Researcher: The target is a PqqD family protein from Acidobacteriaceae, possibly a single domain of it, and the binder is an antibody Fv.

Target: MGRPAPQLRSIVDQDGAVVLNSARNQITSLDAMGGYIWRRLELGMAREEIVHHLVEQTGEDVATVERDINEFFLDLASRSLLTDVPTTLRPQEGR

Starting design: VH: QVQLVQSGAEVKKPGSSVKVSCKASGYTLTSILIHWVRQAPGQGLEWMGWIYFGTGYTQYNEKFKGRVTITADKSTSTAYMELSSLRSEDTAVYYCARSQKQEIYWGQGTTVTVSS VL: DIQMTQSPSSLSASVGDRVTITCKASQNIFNDLAWYQQKPGKAPKSLISSASNLQSGVPSRFSGSGSGTDFTLTISSLQPEDFATYFCQQTEIDPYTFGQGTKVEIK

A model of the two together, with the target as the first chain:
Amino acid sequence: MGRPAPQLRSIVDQDGAVVLNSARNQITSLDAMGGYIWRRLELGMAREEIVHHLVEQTGEDVATVERDINEFFLDLASRSLLTDVPTTLRPQEGR
Amino acid sequence: QVQLVQSGAEVKKPGSSVKVSCKASGYTLTSILIHWVRQAPGQGLEWMGWIYFGTGYTQYNEKFKGRVTITADKSTSTAYMELSSLRSEDTAVYYCARSQKQEIYWGQGTTVTVSS
Amino acid sequence: DIQMTQSPSSLSASVGDRVTITCKASQNIFNDLAWYQQKPGKAPKSLISSASNLQSGVPSRFSGSGSGTDFTLTISSLQPEDFATYFCQQTEIDPYTFGQGTKVEIK
């Protein structure tokens, strides 16, 4: 669920990513955490598994990680970098 | 302090199943992952799968697809690994391991012997 | 699956020696590499995560380095309690595969 848009090119390392969408003449830079998530999206990893990697990496609780991933996926979709993002990923209001 | 206590050693016949338990101390089990790893005698370590207690979500090594089931009981803070259709090459020590912020805590291991 | 190959398979060393163990991944795993120590009849003990992050309570004589496909565990001055088998594990993508192990024996 949630997939990189077709025909993107990227350069990824442990410090982040640069994603090129030549069809839209667009360059997006991702920080270290964004790159961490992006490379797993490119591998086709399921959202729940990515959540698992982030929980292990950060020590944050699952609810916080899921909220942060949801916001990140919506941002990627708004930049035409991610497709198939369900509308049910909207963050809950309040905290 | 995190402690993982596993069930005792088992001797099984080929074709049967084994269910190993892993009881965690502490209240945070619902927000952690439990991995299952095995080690055949004189061999290296092999990742079998993991479970998120909070959601019950599991991921399995494809090598064991159809034979392994990982479950959790939140009320007892216990994870389980069941391996079915046992073969002699399943003879191993089975470990559970809790991962939190890349620090890992291992159970003591459960020896499973599969013999005719 | 990502294959993890350790070198050497075994080595003999004396107390005080500098020991280096390498681990090679079959594809880029960035820095998603862990090191473990295991003594006979015991569960593994975590030493290092993310290639270079020392786990709490692990002596500073242990260090890890590397990224991409080539990684190294170093013991700067071997102690009697360090005679054990060492494993690497990639943590980039499932299945989270281990190296075959490197046995460090007393000379």
């Amino acid at each position: 669920m949630g997939r990189p848009a077709p025909q993107l090119r990227s350069i990824v390392d442990q410090d982040g990513a640069v994603v090129l969408n030549s069809a839209r003449n667009q360059i997006t830079s991702l920080d270290a955490m964004g790159g961490y998530i992006w490379r797993r999206l490119e591998l086709g990893m399921a959202r729940e598994e990515i959540v698992h990697h982030l929980v292990e990496q950060t020590g944050e609780d699952v609810a916080t990680v899921e909220r942060d991933i949801n916001e990140f996926f919506l941002d990627l979709a708004s930049r035409s970098l991610l497709t198939d993002v369900p509308t049910t990923l909207r963050p809950q209001e309040g905290r | 302090q995190v402690q993982l206590v596993q069930s005792g050693a088992e001797v099984k016949k080929p074709g049967s199943s084994v269910k190993v338990s892993c009881k965690a101390s502490g209240y945070t089990l619902t927000s952690i992952l439990i991995h299952w790893v095995r080690q055949a005698p004189g061999q290296g370590l092999e990742w079998m799968g993991w479970i998120y207690f909070g959601t019950g979500y599991t991921q399995y090594n494809e090598k064991f697809k159809g034979r392994v089931t990982i479950t959790a009981d939140k009320s007892t803070s216990t994870a389980y690994m069941e391996l079915s259709s046992l073969r002699s090459e399943d003879t191993a020590v089975y470990y559970c391991a809790r991962s939190q912020k890349q620090e890992i805590y291992w159970g003591q291991g459960t020896t499973v012997t599969v013999s005719s | 699956d990502i294959q993890m190959t350790q070198s050497p398979s075994s080595l003999s060393a004396s107390v005080g020696d500098r020991v280096t163990i390498t681990c090679k991944a079959s594809q880029n795993i960035f820095n998603d590499l862990a090191w473990y120590q295991q003594k006979p009849g015991k569960a593994p003990k975590s030493l290092i995560s993310s290639a270079s992050n020392l786990q709490s309570g692990v002596p500073s004589r242990f260090s890890g380095s590397g990224s991409g496909t080539d990684f190294t565990l170093t013991i700067s001055s071997l102690q009697p309690e360090d005679f054990a088998t060492y494993f690497c594990q990639q943590t980039e993508i499932d299945p989270y595969t281990f190296g075959q192990g490197t046995k460090v024996e007393i000379k």

Where is the site?

Modeller: It is mostly helical, including Y36, R39, R40, L43 and much of E48 to V62, with V12 and D13 on a strand. Numbering is sequential along each chain, and residues without a heavy-chain or light-chain label are the target's. All structures and outcomes here are computed expectations, not measurements, and real binding may differ.

Researcher: What does heavy-chain Y52F/Y57R do?

Modeller: In CDR-H2, heavy-chain Y52 lies against H52, V55 and V62, and heavy-chain Y57 against E48. The pair underperforms badly in silico. No reliable pose emerges, and neither swap can be blamed individually.

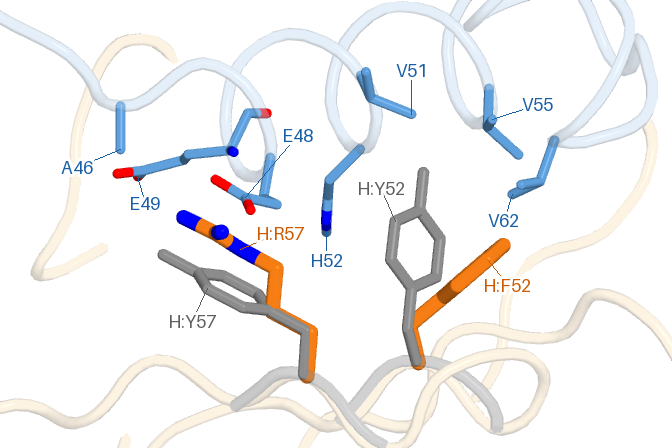
Heavy-chain Y52F/Y57R overlaid on the earlier pose near E48, H52 and V55, with old side chains gray, new ones orange and target residues blue. Each close-up shows one of several predicted models, with close polar atoms joined by dashes; the text goes by what most predictions agree on, which may be fewer bonds.

Researcher: And light-chain D32Y/Y96S?

Modeller: Light-chain D32, in CDR-L1, forms salt bridges with R39 and R40, while light-chain Y96, in CDR-L3, hydrogen-bonds to E49 and H53. In silico, this underperforms by a wide margin. The complex becomes uncertain, perhaps because two polar anchors go at once.

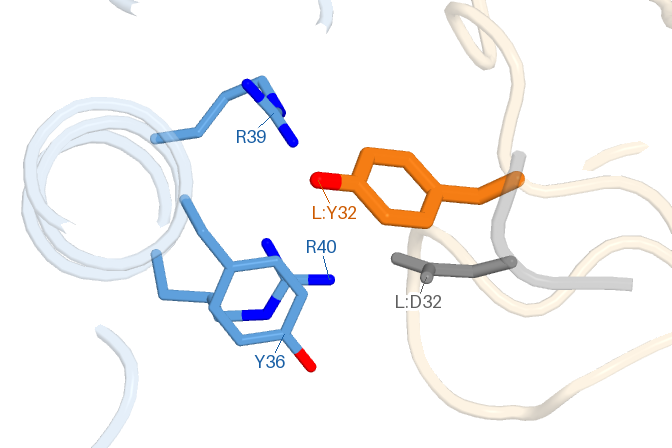
Light-chain D32Y beside Y36, R39 and R40.

Researcher: What about light-chain Y96L alone?

Modeller: Besides its two hydrogen bonds, the tyrosine rests against H53. The variant underperforms in silico. Leucine makes no lasting contact, probably because it lacks both the reach and the hydroxyl.

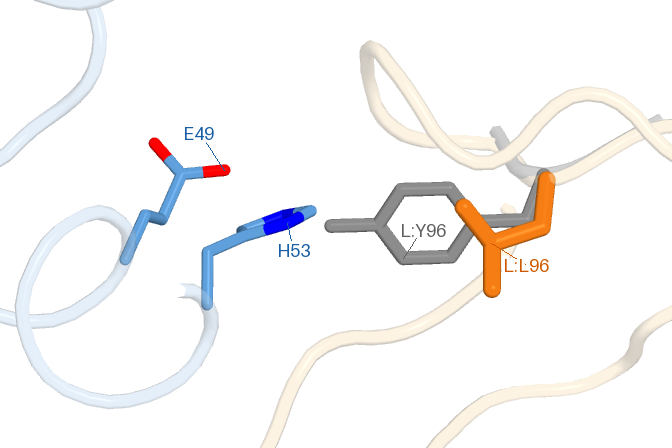
Light-chain Y96L with E49 and H53.

Researcher: How does light-chain D32M/E92I fare?

Modeller: Both original acids pair with R39 and R40, light-chain E92 doing so from CDR-L3. This trial underperforms severely in silico. No dependable pose remains, plausibly because two hydrophobic side chains cannot offset the arginines' charge.

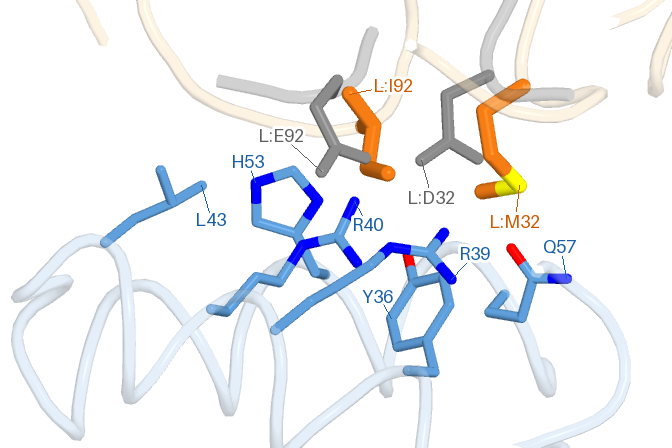
Light-chain D32M/E92I overlaid on the earlier pose near R39 and R40.

Researcher: And heavy-chain Y57K/Q102R?

Modeller: The tyrosine touches E48, and the CDR-H3 glutamine hydrogen-bonds to Q57. The variant ties the incumbent in silico and is not kept. The pose shifts, with lysine against A46 and arginine bonding to the Q57 backbone. New hydrogen bonds to E49 and E66 may balance lost packing around H52.

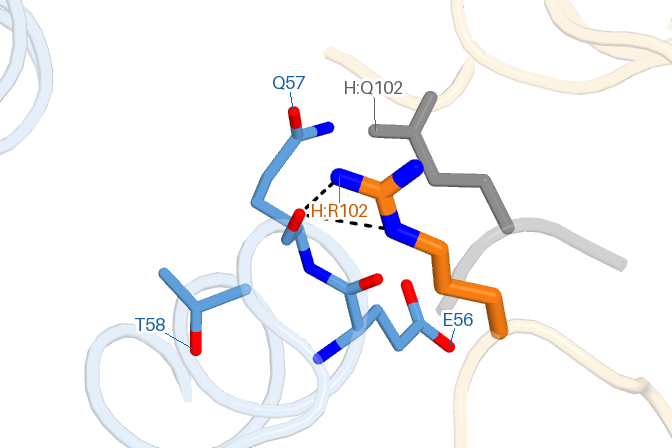
Heavy-chain Q102R near E56, Q57 and T58.

Researcher: What happens with heavy-chain Y52F by itself?

Modeller: That tyrosine covers H52, V55 and V62. In silico the result is level, so the incumbent stays. Phenylalanine keeps all three contacts, suggesting the hydroxyl is dispensable. The first trial's loss therefore seems to come from heavy-chain Y57R or the combination.

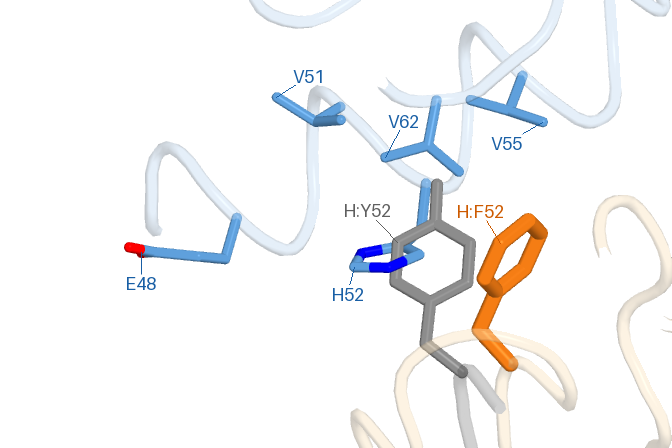
Heavy-chain Y52F against H52, V55 and V62.

Researcher: And heavy-chain L33K?

Modeller: This CDR-H1 leucine leans on E56. The swap underperforms in silico. Lysine touches H52 and gains a salt bridge to E56, so the contacts don't readily explain the loss. Shedding water from a charged group may cost more than the bridge returns.

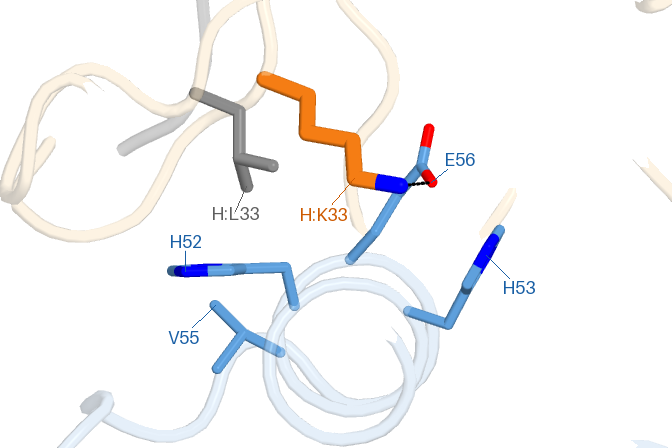
Heavy-chain L33K near H52 and E56.

Researcher: What does light-chain E92Y do?

Modeller: The glutamate bridges R39 and R40. The variant performs about equally in silico and is set aside. Tyrosine lies along R39 and L43 and hydrogen-bonds to the R39 backbone, which may compensate while light-chain D32 still supplies an acid.

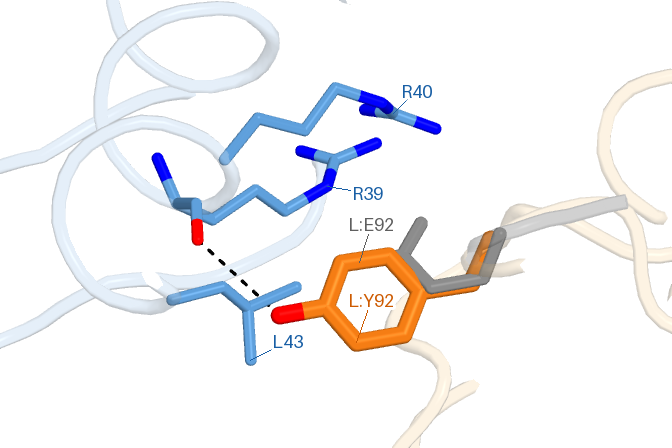
Light-chain E92Y with R39, R40 and L43.

Researcher: And light-chain F30A?

Modeller: This CDR-L1 ring sits against V12, D13 and R39. Alanine underperforms heavily in silico. The pose can no longer be trusted, suggesting that this patch needs more than a methyl group to cover it.

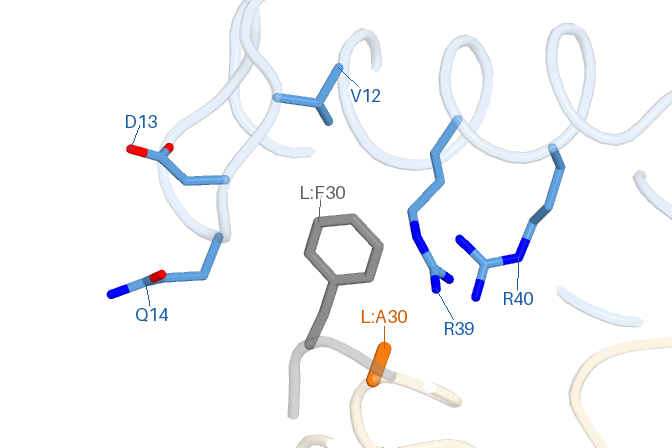
Light-chain F30A near V12, D13 and R39.

Researcher: How about light-chain F30L/D32E?

Modeller: The phenylalanine covers that same patch, and the aspartate pairs with both arginines. Together the swaps outperform the starting design in silico, giving a new incumbent. Leucine keeps V12 and R39, glutamate bridges R40, and light-chain N28 gains a backbone hydrogen bond with R39. Retaining greasy bulk and negative charge while changing their shapes may improve the fit, though neither swap can be credited alone.

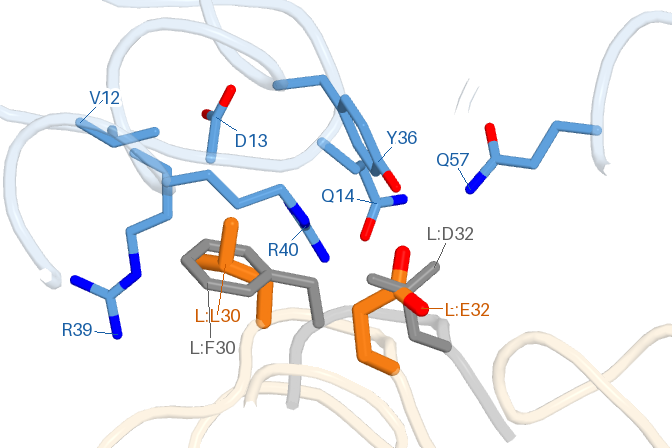
Light-chain F30L/D32E with V12, R39 and R40.

Researcher: What does heavy-chain L33Y do on that background?

Modeller: The leucine's contact is with E56. Tyrosine outperforms it in silico and is carried forward. The ring reaches H52, V55 and V62, taking over the first two from heavy-chain Y52, while heavy-chain H35 gains hydrogen bonds to H52 and E56. A broad, uncharged side chain seems to suit this helix face.

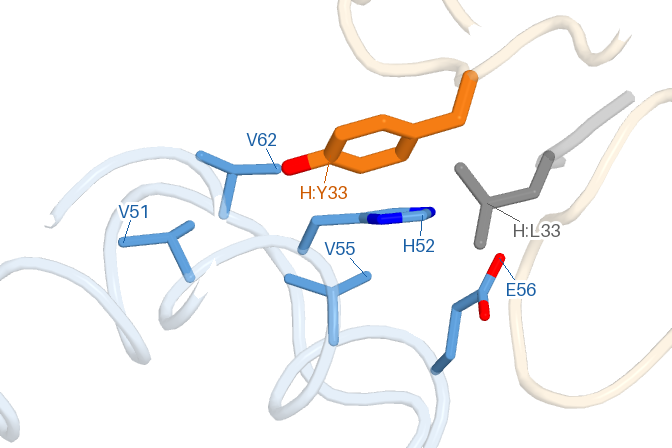
Heavy-chain L33Y against H52, V55 and V62.

Researcher: And heavy-chain S99M?

Modeller: This CDR-H3 serine hydrogen-bonds to E56. In silico the variant outperforms the incumbent and replaces it. Methionine only grazes E56, but heavy-chain Q100 now meets E56 and G59, and heavy-chain K101 makes a backbone-to-backbone hydrogen bond with E56. The benefit may be indirect, through how the loop sits.

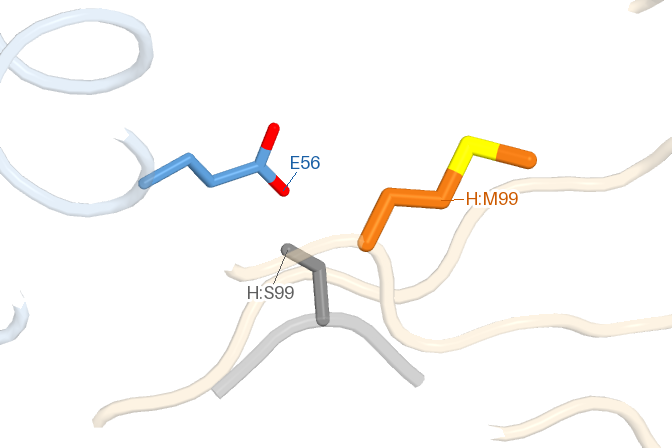
Heavy-chain S99M beside E56.

Researcher: What about heavy-chain W50Y?

Modeller: The CDR-H2 tryptophan rests against E49 and H52. Tyrosine underperforms in silico. It merely brushes H52, and heavy-chain K101 loses its hydrogen bonds to E56 and Q57. The smaller ring probably fills the space less well.

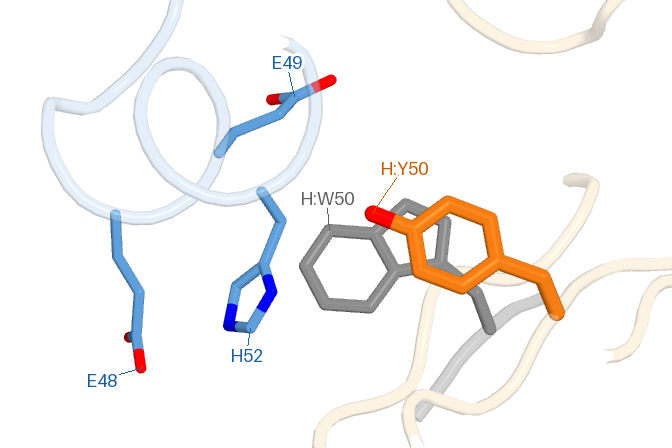
Heavy-chain W50Y near E49 and H52.

Researcher: And heavy-chain Y52G/M99S?

Modeller: The tyrosine now touches V62, and the methionine skims E56. Against the incumbent, the pair underperforms in silico. Glycine holds no contact, serine sits against E56, and heavy-chain Q100 loses E56 and G59. Restoring serine may undo the earlier gain, so the glycine's share is unclear.

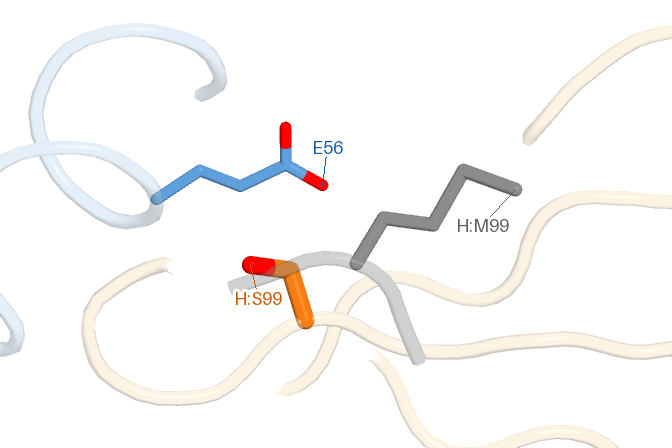
Heavy-chain M99S beside E56.

Researcher: How does heavy-chain Q100H fare?

Modeller: The glutamine lies against E56 and G59. This swap underperforms in silico. Histidine hardly reaches either, and heavy-chain K101 lets go of Q57. A rigid ring may fit the helix end less well than a flexible amide.

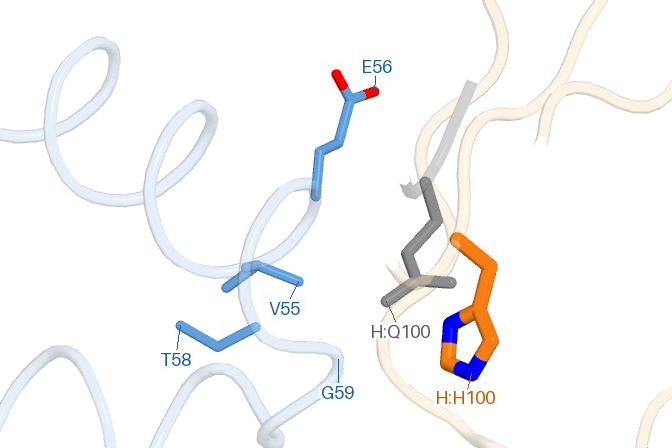
Heavy-chain Q100H near E56 and G59.

Researcher: And heavy-chain W50Q?

Modeller: Again, the tryptophan spans E49 and H52. In silico, glutamine underperforms it by far. It loses both contacts and only grazes E56. Since tyrosine costs less, the amount of aromatic surface appears to matter.

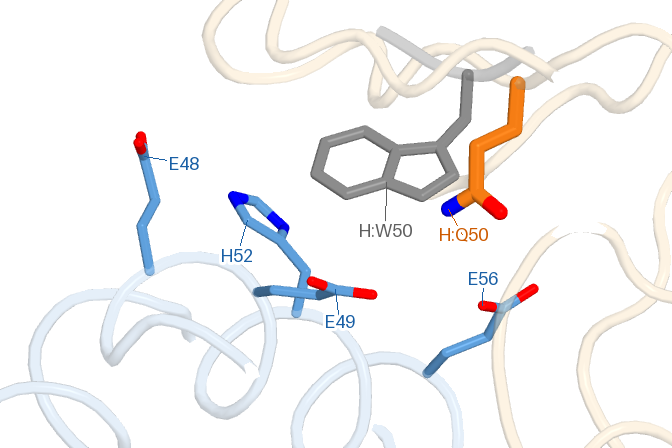
Heavy-chain W50Q with E49, H52 and E56.

Researcher: What does heavy-chain Y33E do?

Modeller: In the incumbent, that ring covers H52, V55 and E56. The variant underperforms drastically in silico. It has no credible pose, likely because the swap removes packing and puts an acid beside E56.

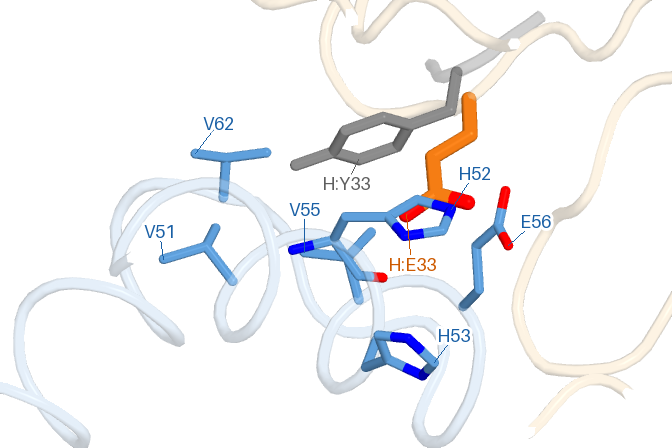
Heavy-chain Y33E overlaid on the earlier pose near H52, V55 and E56.

Researcher: And heavy-chain M99N?

Modeller: The methionine has only slight contact with E56. Asparagine underperforms in silico. It hydrogen-bonds to E56, yet heavy-chain Q100 loses E56 and G59. As with serine, a small polar residue engaging E56 directly seems to seat the loop less favorably.

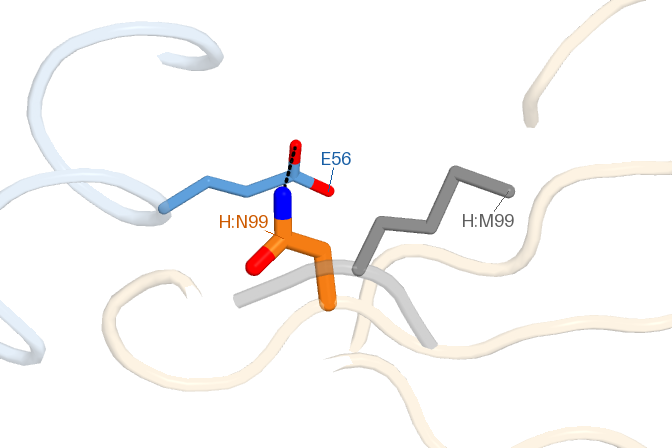
Heavy-chain M99N beside E56.

Researcher: Which design comes out best overall?

Modeller: The one with heavy-chain L33Y/S99M and light-chain F30L/D32E. It far outperforms the starting design in silico, and its interface is predicted with confidence.

Final design: VH: QVQLVQSGAEVKKPGSSVKVSCKASGYTLTSIYIHWVRQAPGQGLEWMGWIYFGTGYTQYNEKFKGRVTITADKSTSTAYMELSSLRSEDTAVYYCARMQKQEIYWGQGTTVTVSS VL: DIQMTQSPSSLSASVGDRVTITCKASQNILNELAWYQQKPGKAPKSLISSASNLQSGVPSRFSGSGSGTDFTLTISSLQPEDFATYFCQQTEIDPYTFGQGTKVEIK

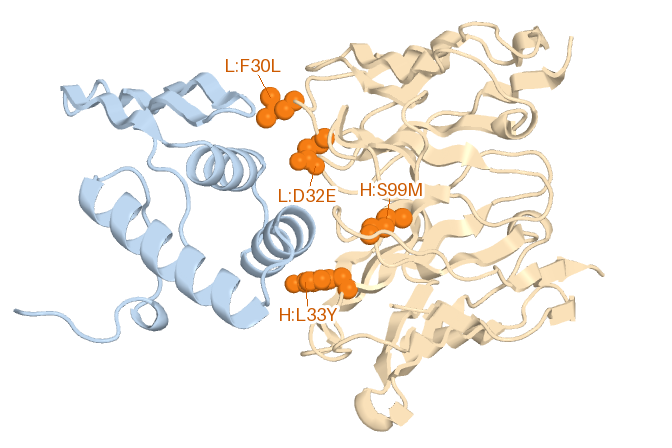
The whole final complex, target pale blue and binder pale orange, with side chains that differ from the start as orange spheres.

Researcher: So what does this target want from a binder?

Modeller: The predictions favor aromatic cover along the helix from E49 to E56: tyrosine at heavy-chain 33, tryptophan at heavy-chain 50, and tyrosine at light-chain 96, which also hydrogen-bonds to H53. At the helix end, they favor methionine at heavy-chain 99 and glutamine at heavy-chain 100, with heavy-chain H35 and the heavy-chain K101 backbone bonding to E56.

Around R39 and R40, they favor a sizeable hydrophobic residue at light-chain 30 and an acid at light-chain 32, although every swap at the latter comes paired with another. Light-chain 92 accepts glutamate or tyrosine, and heavy-chain 52 tolerates phenylalanine, both as judged on the starting design.

They disfavor either charge at heavy-chain 33, smaller side chains at heavy-chain 50 or light-chain 96, alanine at light-chain 30, and removing both acids facing the arginines. An added salt bridge or hydrogen bond to E56 does not by itself bring better predicted binding.